The target is an N-acetyltransferase domain-containing protein, or possibly one domain of it. The site is a patch of surface where the end of a helix runs through a short loop into a strand, with other helices and another loop alongside. The binder is a nanobody of 116 residues, numbered sequentially along its chain. All structures and binding outcomes described here come from computation, and none has been measured.

Target sequence: MLRAATDDDVDIIRRLRNQRANRDVSINSHEITADEHAGWWAKTSVDPTRRVLIYERGGTTAGVVNFFDLEGPTGAWGFFLDADGLAERGETLPAWIEVMREATAYAFDELGLEGLTGEVLEHNTVVRQMNRRFRFVEGTPEVRYADGRELTVIPISLRKQDRRAQGKKS

Starting nanobody: QVQLQESGGGLVQAGGSLRLSCAASGNISGVKVYGWYRQAPGKEREFVAGIQGERTGYADSVKGRFTISRDNAKNTVYLQMNSLKPEDTAVYYCAALDVVLNKNYWGQGTQVTVSS

A model of the two together, with the target as the first chain:
């Protein structure tokens, strides 16, 4: 279940983002401070080209989905999960599949996008495999410099007409 | 449809002030968030300020110098720009979000030029 983030979600968004598993696969890998995060929320919460959604599972927060660059028919996205909590419960894979399904449906059916773009680190082979399962197409690798290190980043894209068929629950 | 019409741009000396206006018209009943963006030559478009209800937010580069406000009776959003610097030179765009339709709208932009 995806819902809009509110001010009450600010602390848990930061806590999940700072989990080691999430930092290790992020372009910006440093620990996000409370001041950095408050500054981010102050801008993001009033930015009409962004959406921050909470992914809930069993009535609890299990992840965060971000949409951004919503300036035309194509938008960008990314997400992270409660990696520690989901792993502890053995729910990582089913939660990941669910959030991919719900977030792409939100992008194409709620936001009305024609295309959805993102990025993944080259070494993140598990995410690249999941992206292919959902029919995302990889582009040309790009070198990026962030947090004092050189990264190879793979752009990804999905056109609305190429998306995986989605089962609906009544 | 929502239409956004910016006005108030122009030439101004460094240290001066300008007020931009963005008049919203059309089917605006679901429009809850307004923002200002700017794009300098050769640069990407960047967030400047946003407003939803009484909540406001600013880019770090303009905080303390720029103020966003709204006149609900006129369906107009303002950007008061004080202590202008040459680096504030850009085309300024108004943006709106209809939260019911989940749809963004953009104005055509107004040029602001700050001379040293």
């Amino acid at each position: 279940m995806l819902r809009a983030a509110t001010d009450d979600d600010v602390d848990i968004i930061r806590r999940l983002r700072n989990q080691r598993a999430n930092r290790d696969v992020s372009i910006n890998s440093h620990e996000i401070t409370a001041d950095e995060h408050a500054g981010w929320w102050a801008k993001t919460s009033v930015d009409p080209t962004r959406r921050v959604l909470i992914y809930e599972r069993g009535g609890t927060t299990a992840g965060v989905v971000n949409f951004f660059d919503l300036e035309g028919p194509t938008g960008a996205w990314g997400f992270f999960l409660d990696a520690d909590g989901l792993a502890e419960r053995g729910e990582t894979l089913p939660a990941w599949i669910e959030v991919m399904r719900e977030a792409t449906a939100y992008a194409f059916d709620e936001l009305g996008l024609e295309g959805l773009t993102g990025e993944v680190l080259e070494h993140n082979t598990v995410v690249r495999q999941m992206n292919r399962r959902f029919r995302f197409v990889e582009g040309t690798p790009e070198v990026r410099y962030a947090d004092g290190r050189e990264l190879t980043v793979i752009p990804i894209s999905l056109r609305k007409q190429d998306r995986r068929a989605q089962g609906k629950k009544s | 449809q929502v239409q956004l019409q910016e006005s108030g741009g122009g030439l101004v000396q460094a240290g001066g002030s300008l007020r931009l206006s963005c008049a919203a018209s059309g089917n605006i009943s679901g429009v809850k968030v307004y923002g200002w963006y700017r794009q300098a030559p050769g640069k990407e478009r960047e967030f400047v300020a946003g407003i939803q209800g009484e909540r406001t937010g600013y880019a770090d580069s303009v905080k303390g110098r720029f103020t966003i406000s709204r006149d609900n009776a006129k369906n107009t959003v303002y950007l008061q720009m004080n202590s202008l610097k040459p680096e504030d030179t850009a085309v300024y765009y108004c943006a709106a979000l209809d939260v019911v339709l989940n749809k963004n709208y953009w104005g055509q932009g107004t040029q602001v030029t700050v001379s040293s």

In the starting model, the nanobody meets the target's Val46, Asp47, Pro48, Thr49 and Arg51 with both its framework and its complementarity-determining regions (CDRs). Framework Tyr37 hydrogen-bonds to the target's Asp47 and Thr49, Phe47 rests against its Lys43 and Asp47, and Trp106 lies on its Thr49 and Glu71. Each trial is made on the incumbent, the best design so far, and compared with it.

The first trial changes valine 33 to glycine in CDR1, which is expected to weaken the complex. The valine packs against the target's Val46 and Pro48, whereas glycine keeps no steady contact. Although the binder's Asn104 gains packing on Pro48, this apparently does not make up for uncovering a nonpolar patch. The valine stays.

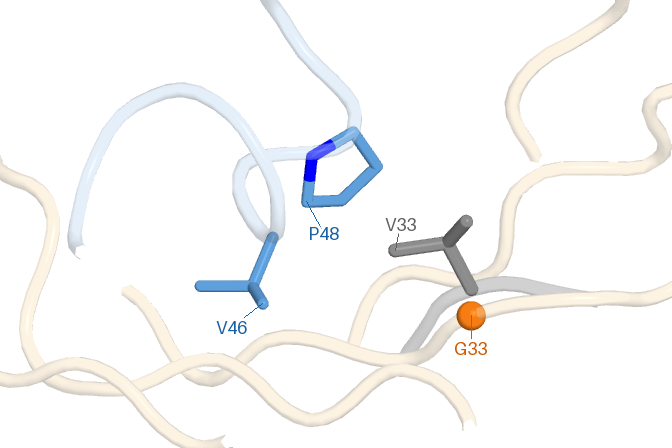
Valine 33 to glycine beside the target's Val46 and Pro48, with the old side chain in gray, the new in orange and target residues in blue. These views use one predicted model apiece and draw its polar contacts as dashes; the description keeps to bonds found in a majority of the models.

Following the substitution of asparagine 104 to threonine in CDR3, the complex is predicted to be about equally stable. The asparagine hydrogen-bonds to the target's Arg51 and to the backbone of its Pro48 and Leu70. Threonine keeps only the bond to Pro48 but also packs on that residue, as the binder's Ala95 now does. Nonpolar contact seems to offset the lost polar contact, and the incumbent stands.

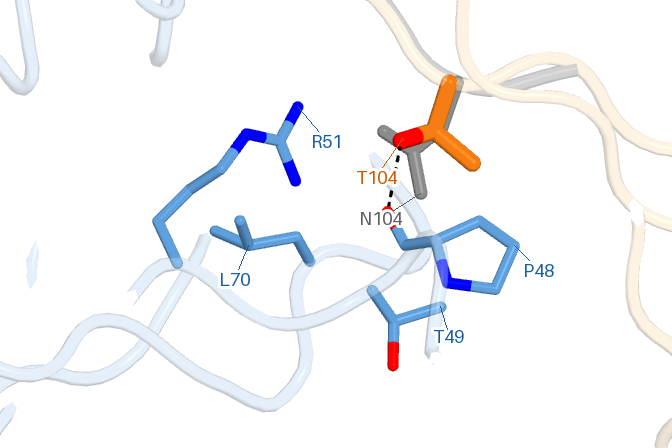
Asparagine 104 to threonine, with the target's Pro48, Thr49, Arg51 and Leu70.

With lysine 103 to tyrosine and asparagine 104 to serine, both in CDR3, the modelled interface becomes far weaker. Lys103 only grazes the target's Arg51, while Asn104 supplies the hydrogen bonds just described. The variant cannot be placed on the target with confidence, so its contacts are unknown. Serine may be too small to replace the asparagine, or the aromatic ring may disturb the loop. Neither substitution is kept.

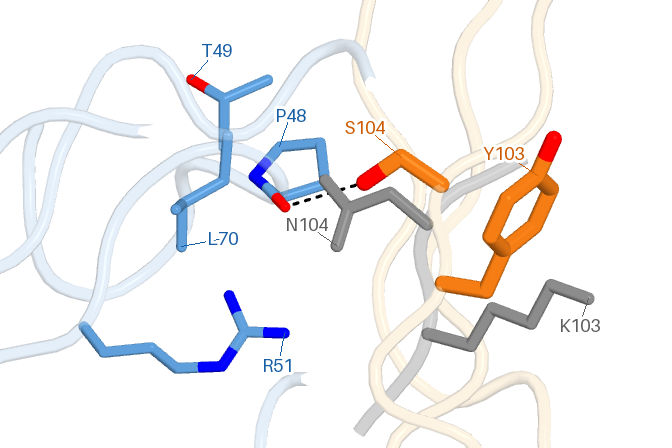
Lysine 103 to tyrosine and asparagine 104 to serine, near the target's Pro48, Thr49, Arg51 and Leu70.

The model suggests that leucine 101 to methionine leaves affinity about where it was. Either side chain at this CDR3 position merely brushes the target's Glu110. Exchanging similar hydrophobic residues at the rim of an interface probably costs and offers little. The leucine remains.

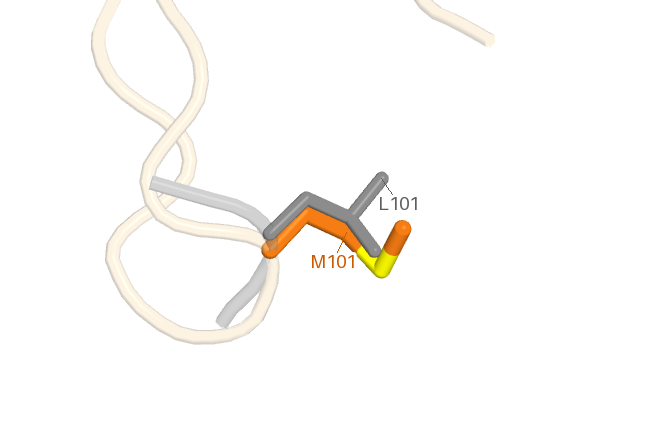
Leucine 101 to methionine, with no target residue near enough to be drawn.

Changing asparagine 102 to serine and asparagine 104 to serine is predicted to make the nanobody bind far worse. In the incumbent, Asn102 hydrogen-bonds to the target's Arg51 and Tyr106, so both of these CDR3 amides engage the same arginine. The variant has no reliable binding pose. Serine is polar but shorter, and may fail to reach these partners, though the paired trial cannot apportion the loss. Both asparagines are retained.

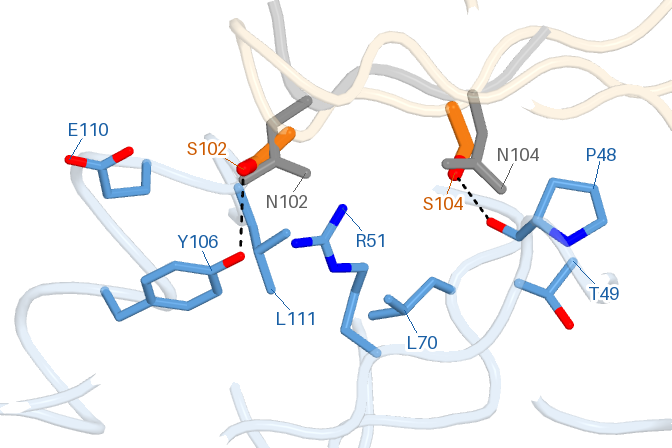
Asparagine 102 to serine and asparagine 104 to serine, with target residues including Pro48, Arg51, Leu70 and Tyr106.

Arginine 55 to isoleucine in CDR2, together with leucine 97 to phenylalanine in CDR3, gives a large computed regression from the incumbent. Arg55 forms a salt bridge with the target's Asp7 and lies against its Val46, while Leu97 packs on its Pro48 and Arg51. No trustworthy arrangement emerges for the variant. Isoleucine cannot pair with a carboxylate, and phenylalanine may crowd the leucine's space, so either could be responsible. The pair is dropped.

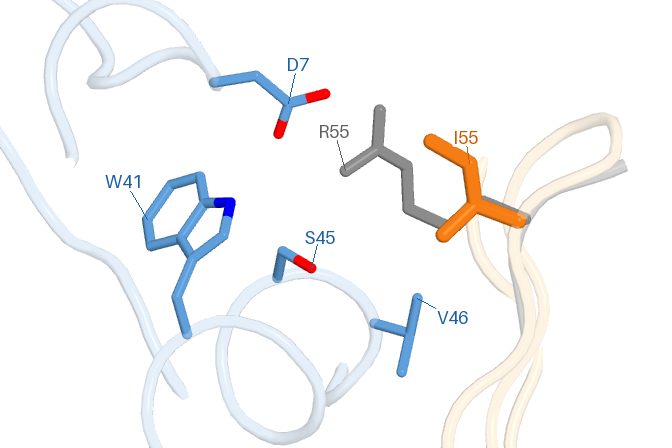
Arginine 55 to isoleucine, with the target's Asp7, Trp41, Ser45 and Val46.

Tyrosine 34 to arginine, in CDR1, is expected to weaken the complex greatly. The tyrosine has only glancing contact with the target's Val46, so lost contacts do not explain why the variant's position becomes uncertain. The aromatic ring may support the nanobody's own structure in a way that a flexible, charged chain cannot. The tyrosine is kept.

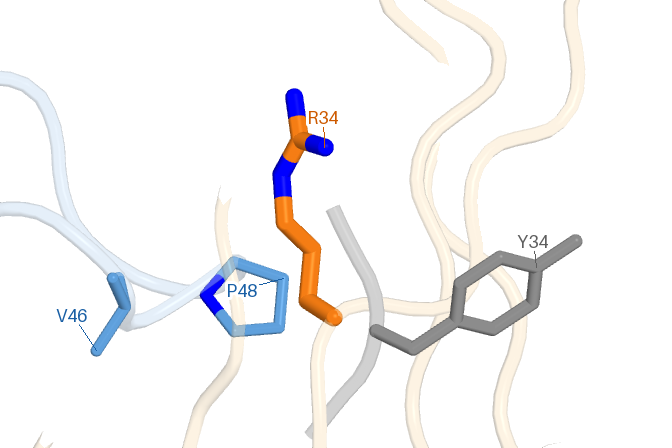
Tyrosine 34 to arginine, with the variant laid onto the earlier design's pose beside the target's Val46 and Pro48.

After alanine 96 to glutamine and leucine 97 to methionine, the predicted complex is much less stable. These CDR3 residues lie by the target's Pro48, which the alanine skims and the leucine packs against, along with Arg51. The variant has no dependable fit. Glutamine adds polar bulk and methionine replaces a branched shape with a flexible one, but their effects cannot be separated. The incumbent is unchanged.

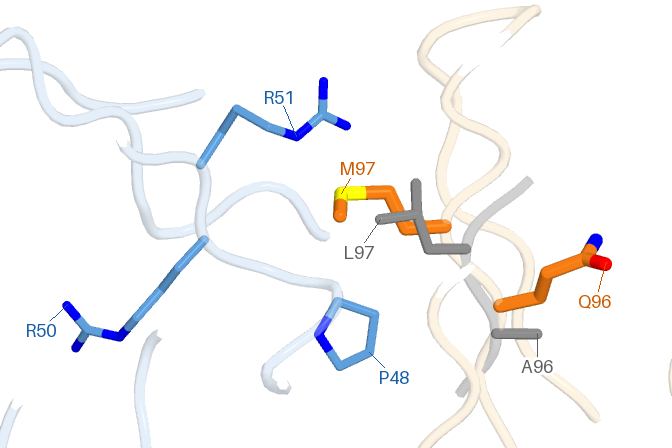
Alanine 96 to glutamine and leucine 97 to methionine, with the target's Pro48, Arg50 and Arg51.

With glycine 35 to glutamine in CDR1, the modelled interface becomes much weaker. The glycine makes slight contact with the target's Pro48, and the variant settles into no convincing pose. A plausible reading is that the absence of a side chain leaves room for the target's loop, and that glutamine intrudes on it. The glycine stays.

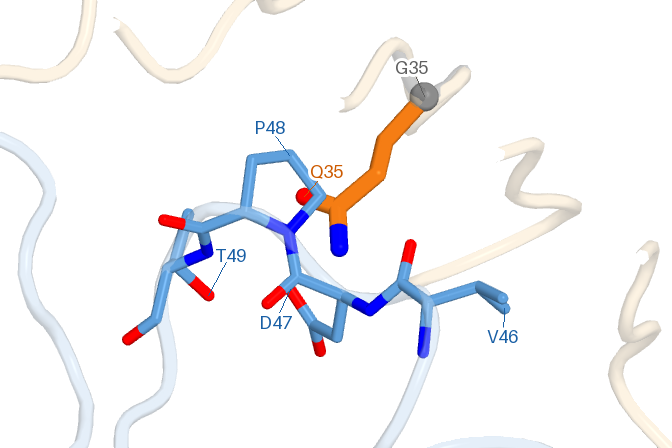
Glycine 35 to glutamine, with the variant laid onto the earlier design's pose beside the target's Val46, Asp47, Pro48 and Thr49.

Threonine 56 to valine, in CDR2, leaves computed affinity essentially as before. The substitution trades a hydroxyl for a methyl group, and both residues sit at the fringe of the target's Val46. The hydroxyl appears to contribute little to recognition, and the valine is not adopted.

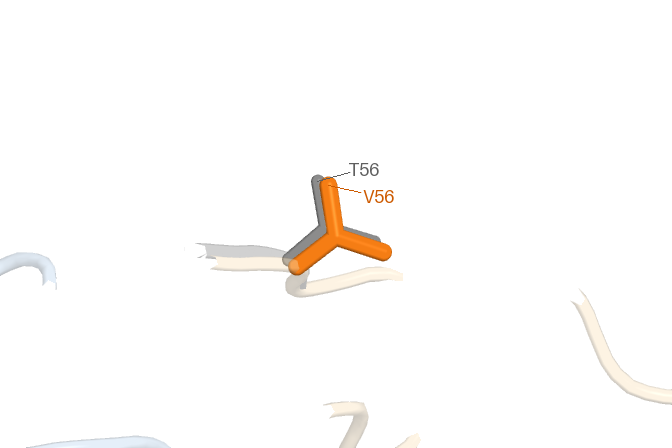
Threonine 56 to valine, with no target residue within drawing range.

Asparagine 102 to isoleucine is predicted to make the nanobody a far poorer binder. Isoleucine's side chain cannot reproduce the amide's hydrogen bonds to the target's Arg51 and Tyr106, and the variant cannot be confidently positioned. Since this substitution is made alone, it ties the loss to position 102, which probably needs a polar group of suitable reach. The asparagine remains.

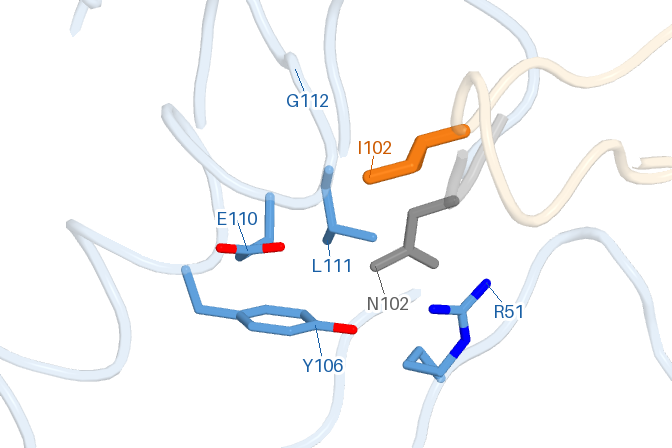
Asparagine 102 to isoleucine, with the target's Arg51, Tyr106, Glu110 and Leu111.

Glutamine 52 to arginine, in CDR2, is a predicted improvement on the incumbent. Both side chains only brush the target's Ser45 and Val46, so the contacts do not account for the gain. The added positive charge might suit the acidic residues around the site, but no new salt bridge is seen. This variant becomes the incumbent.

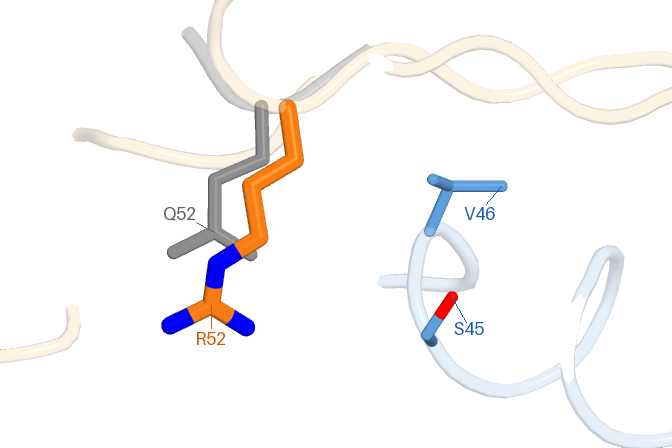
Glutamine 52 to arginine, with the target's Ser45 and Val46.

Alanine 95 to valine, at the base of CDR3, is expected to strengthen the complex. Where alanine scarcely reaches the target's Pro48, valine packs against it. The binder's Tyr37 shifts its packing from Pro48 to Asp47, its Asn102 gains packing on Glu110, and its Trp106 loses a hydrogen bond to the backbone of Glu71. The likeliest source of the gain is that a modestly larger hydrophobic group fills space beside the proline ring. The valine joins Arg52 in the incumbent.

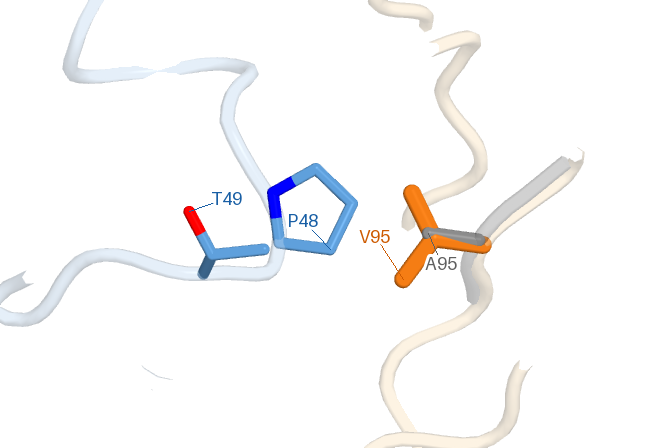
Alanine 95 to valine, with the target's Pro48 and Thr49.

Following tyrosine 34 to tryptophan, the modelled complex is about as stable as before. Either ring makes only marginal contact with the target's Val46 and Pro48. Set beside the arginine result, this suggests that the CDR1 position accepts an aromatic residue but gains nothing from a larger one. The tyrosine stays.

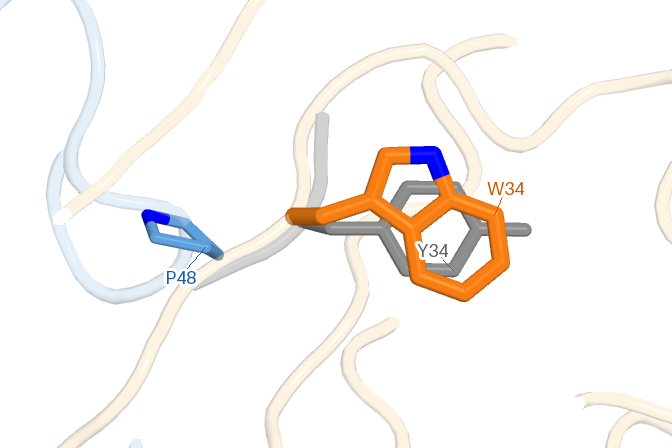
Tyrosine 34 to tryptophan, with the target's Pro48.

With threonine 56 to isoleucine and asparagine 104 to threonine, the predicted interface becomes stronger. Position 56 gives up its faint contact with the target's Val46. Thr104 keeps hydrogen bonds to Arg51 and the Pro48 backbone and adds packing on Thr49. The bond to the Leu70 backbone passes from position 104 to the binder's Trp106, while the binder's Asp60 loses a salt bridge with Lys43. Threonine 104 alone made little difference in the starting design, so the gain could reflect the isoleucine, the changed background or their combination. Both substitutions are carried forward.

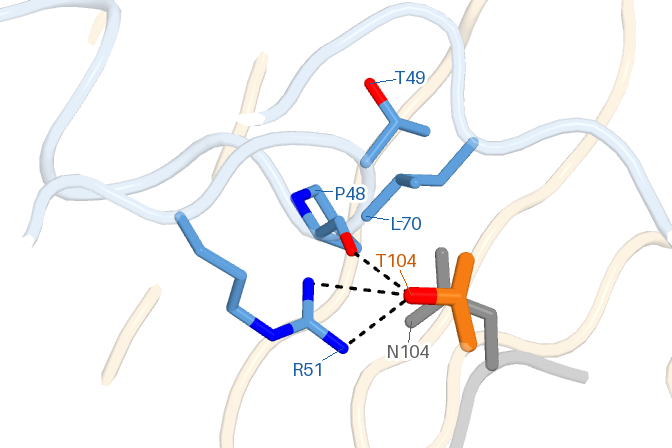
Asparagine 104 to threonine, with the target's Pro48, Thr49, Arg51 and Leu70.

The best design therefore carries Arg52, Ile56, Val95 and Thr104. Its interface is modelled with confidence, and it is predicted to bind far better than the starting nanobody.

Final nanobody: QVQLQESGGGLVQAGGSLRLSCAASGNISGVKVYGWYRQAPGKEREFVAGIRGERIGYADSVKGRFTISRDNAKNTVYLQMNSLKPEDTAVYYCVALDVVLNKTYWGQGTQVTVSS

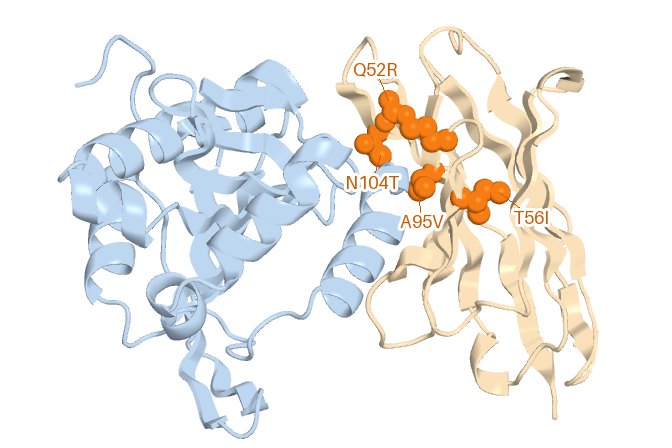
The whole final complex, with the target in pale blue, the binder in pale orange and the side chains that differ from the start as orange spheres.

The predictions favor a binder that surrounds the target's Pro48 with compact hydrophobic side chains, here Val33, Val95 and Leu97, while keeping glycine at 35 and an aromatic residue at 34. Around this core they favor polar groups of suitable reach: asparagine at 102 for the target's Arg51, Tyr106 and Glu110, and threonine or asparagine at 104 for Arg51 and the Pro48 backbone. The binder's Arg55 pairs with the target's Asp7, and framework Tyr37, Arg45, Phe47 and Trp106 complete the interface, although none of these is tested alone. Arginine is preferred to glutamine at 52, and positions 56 and 101 appear tolerant of conservative change.

The predictions argue against removing the side chain at 33, placing arginine at 34 or glutamine at 35, and making 102 hydrophobic. Serine at 104, replacement of Leu97 and loss of Arg55 also warrant caution, though each fares poorly only in company with another substitution.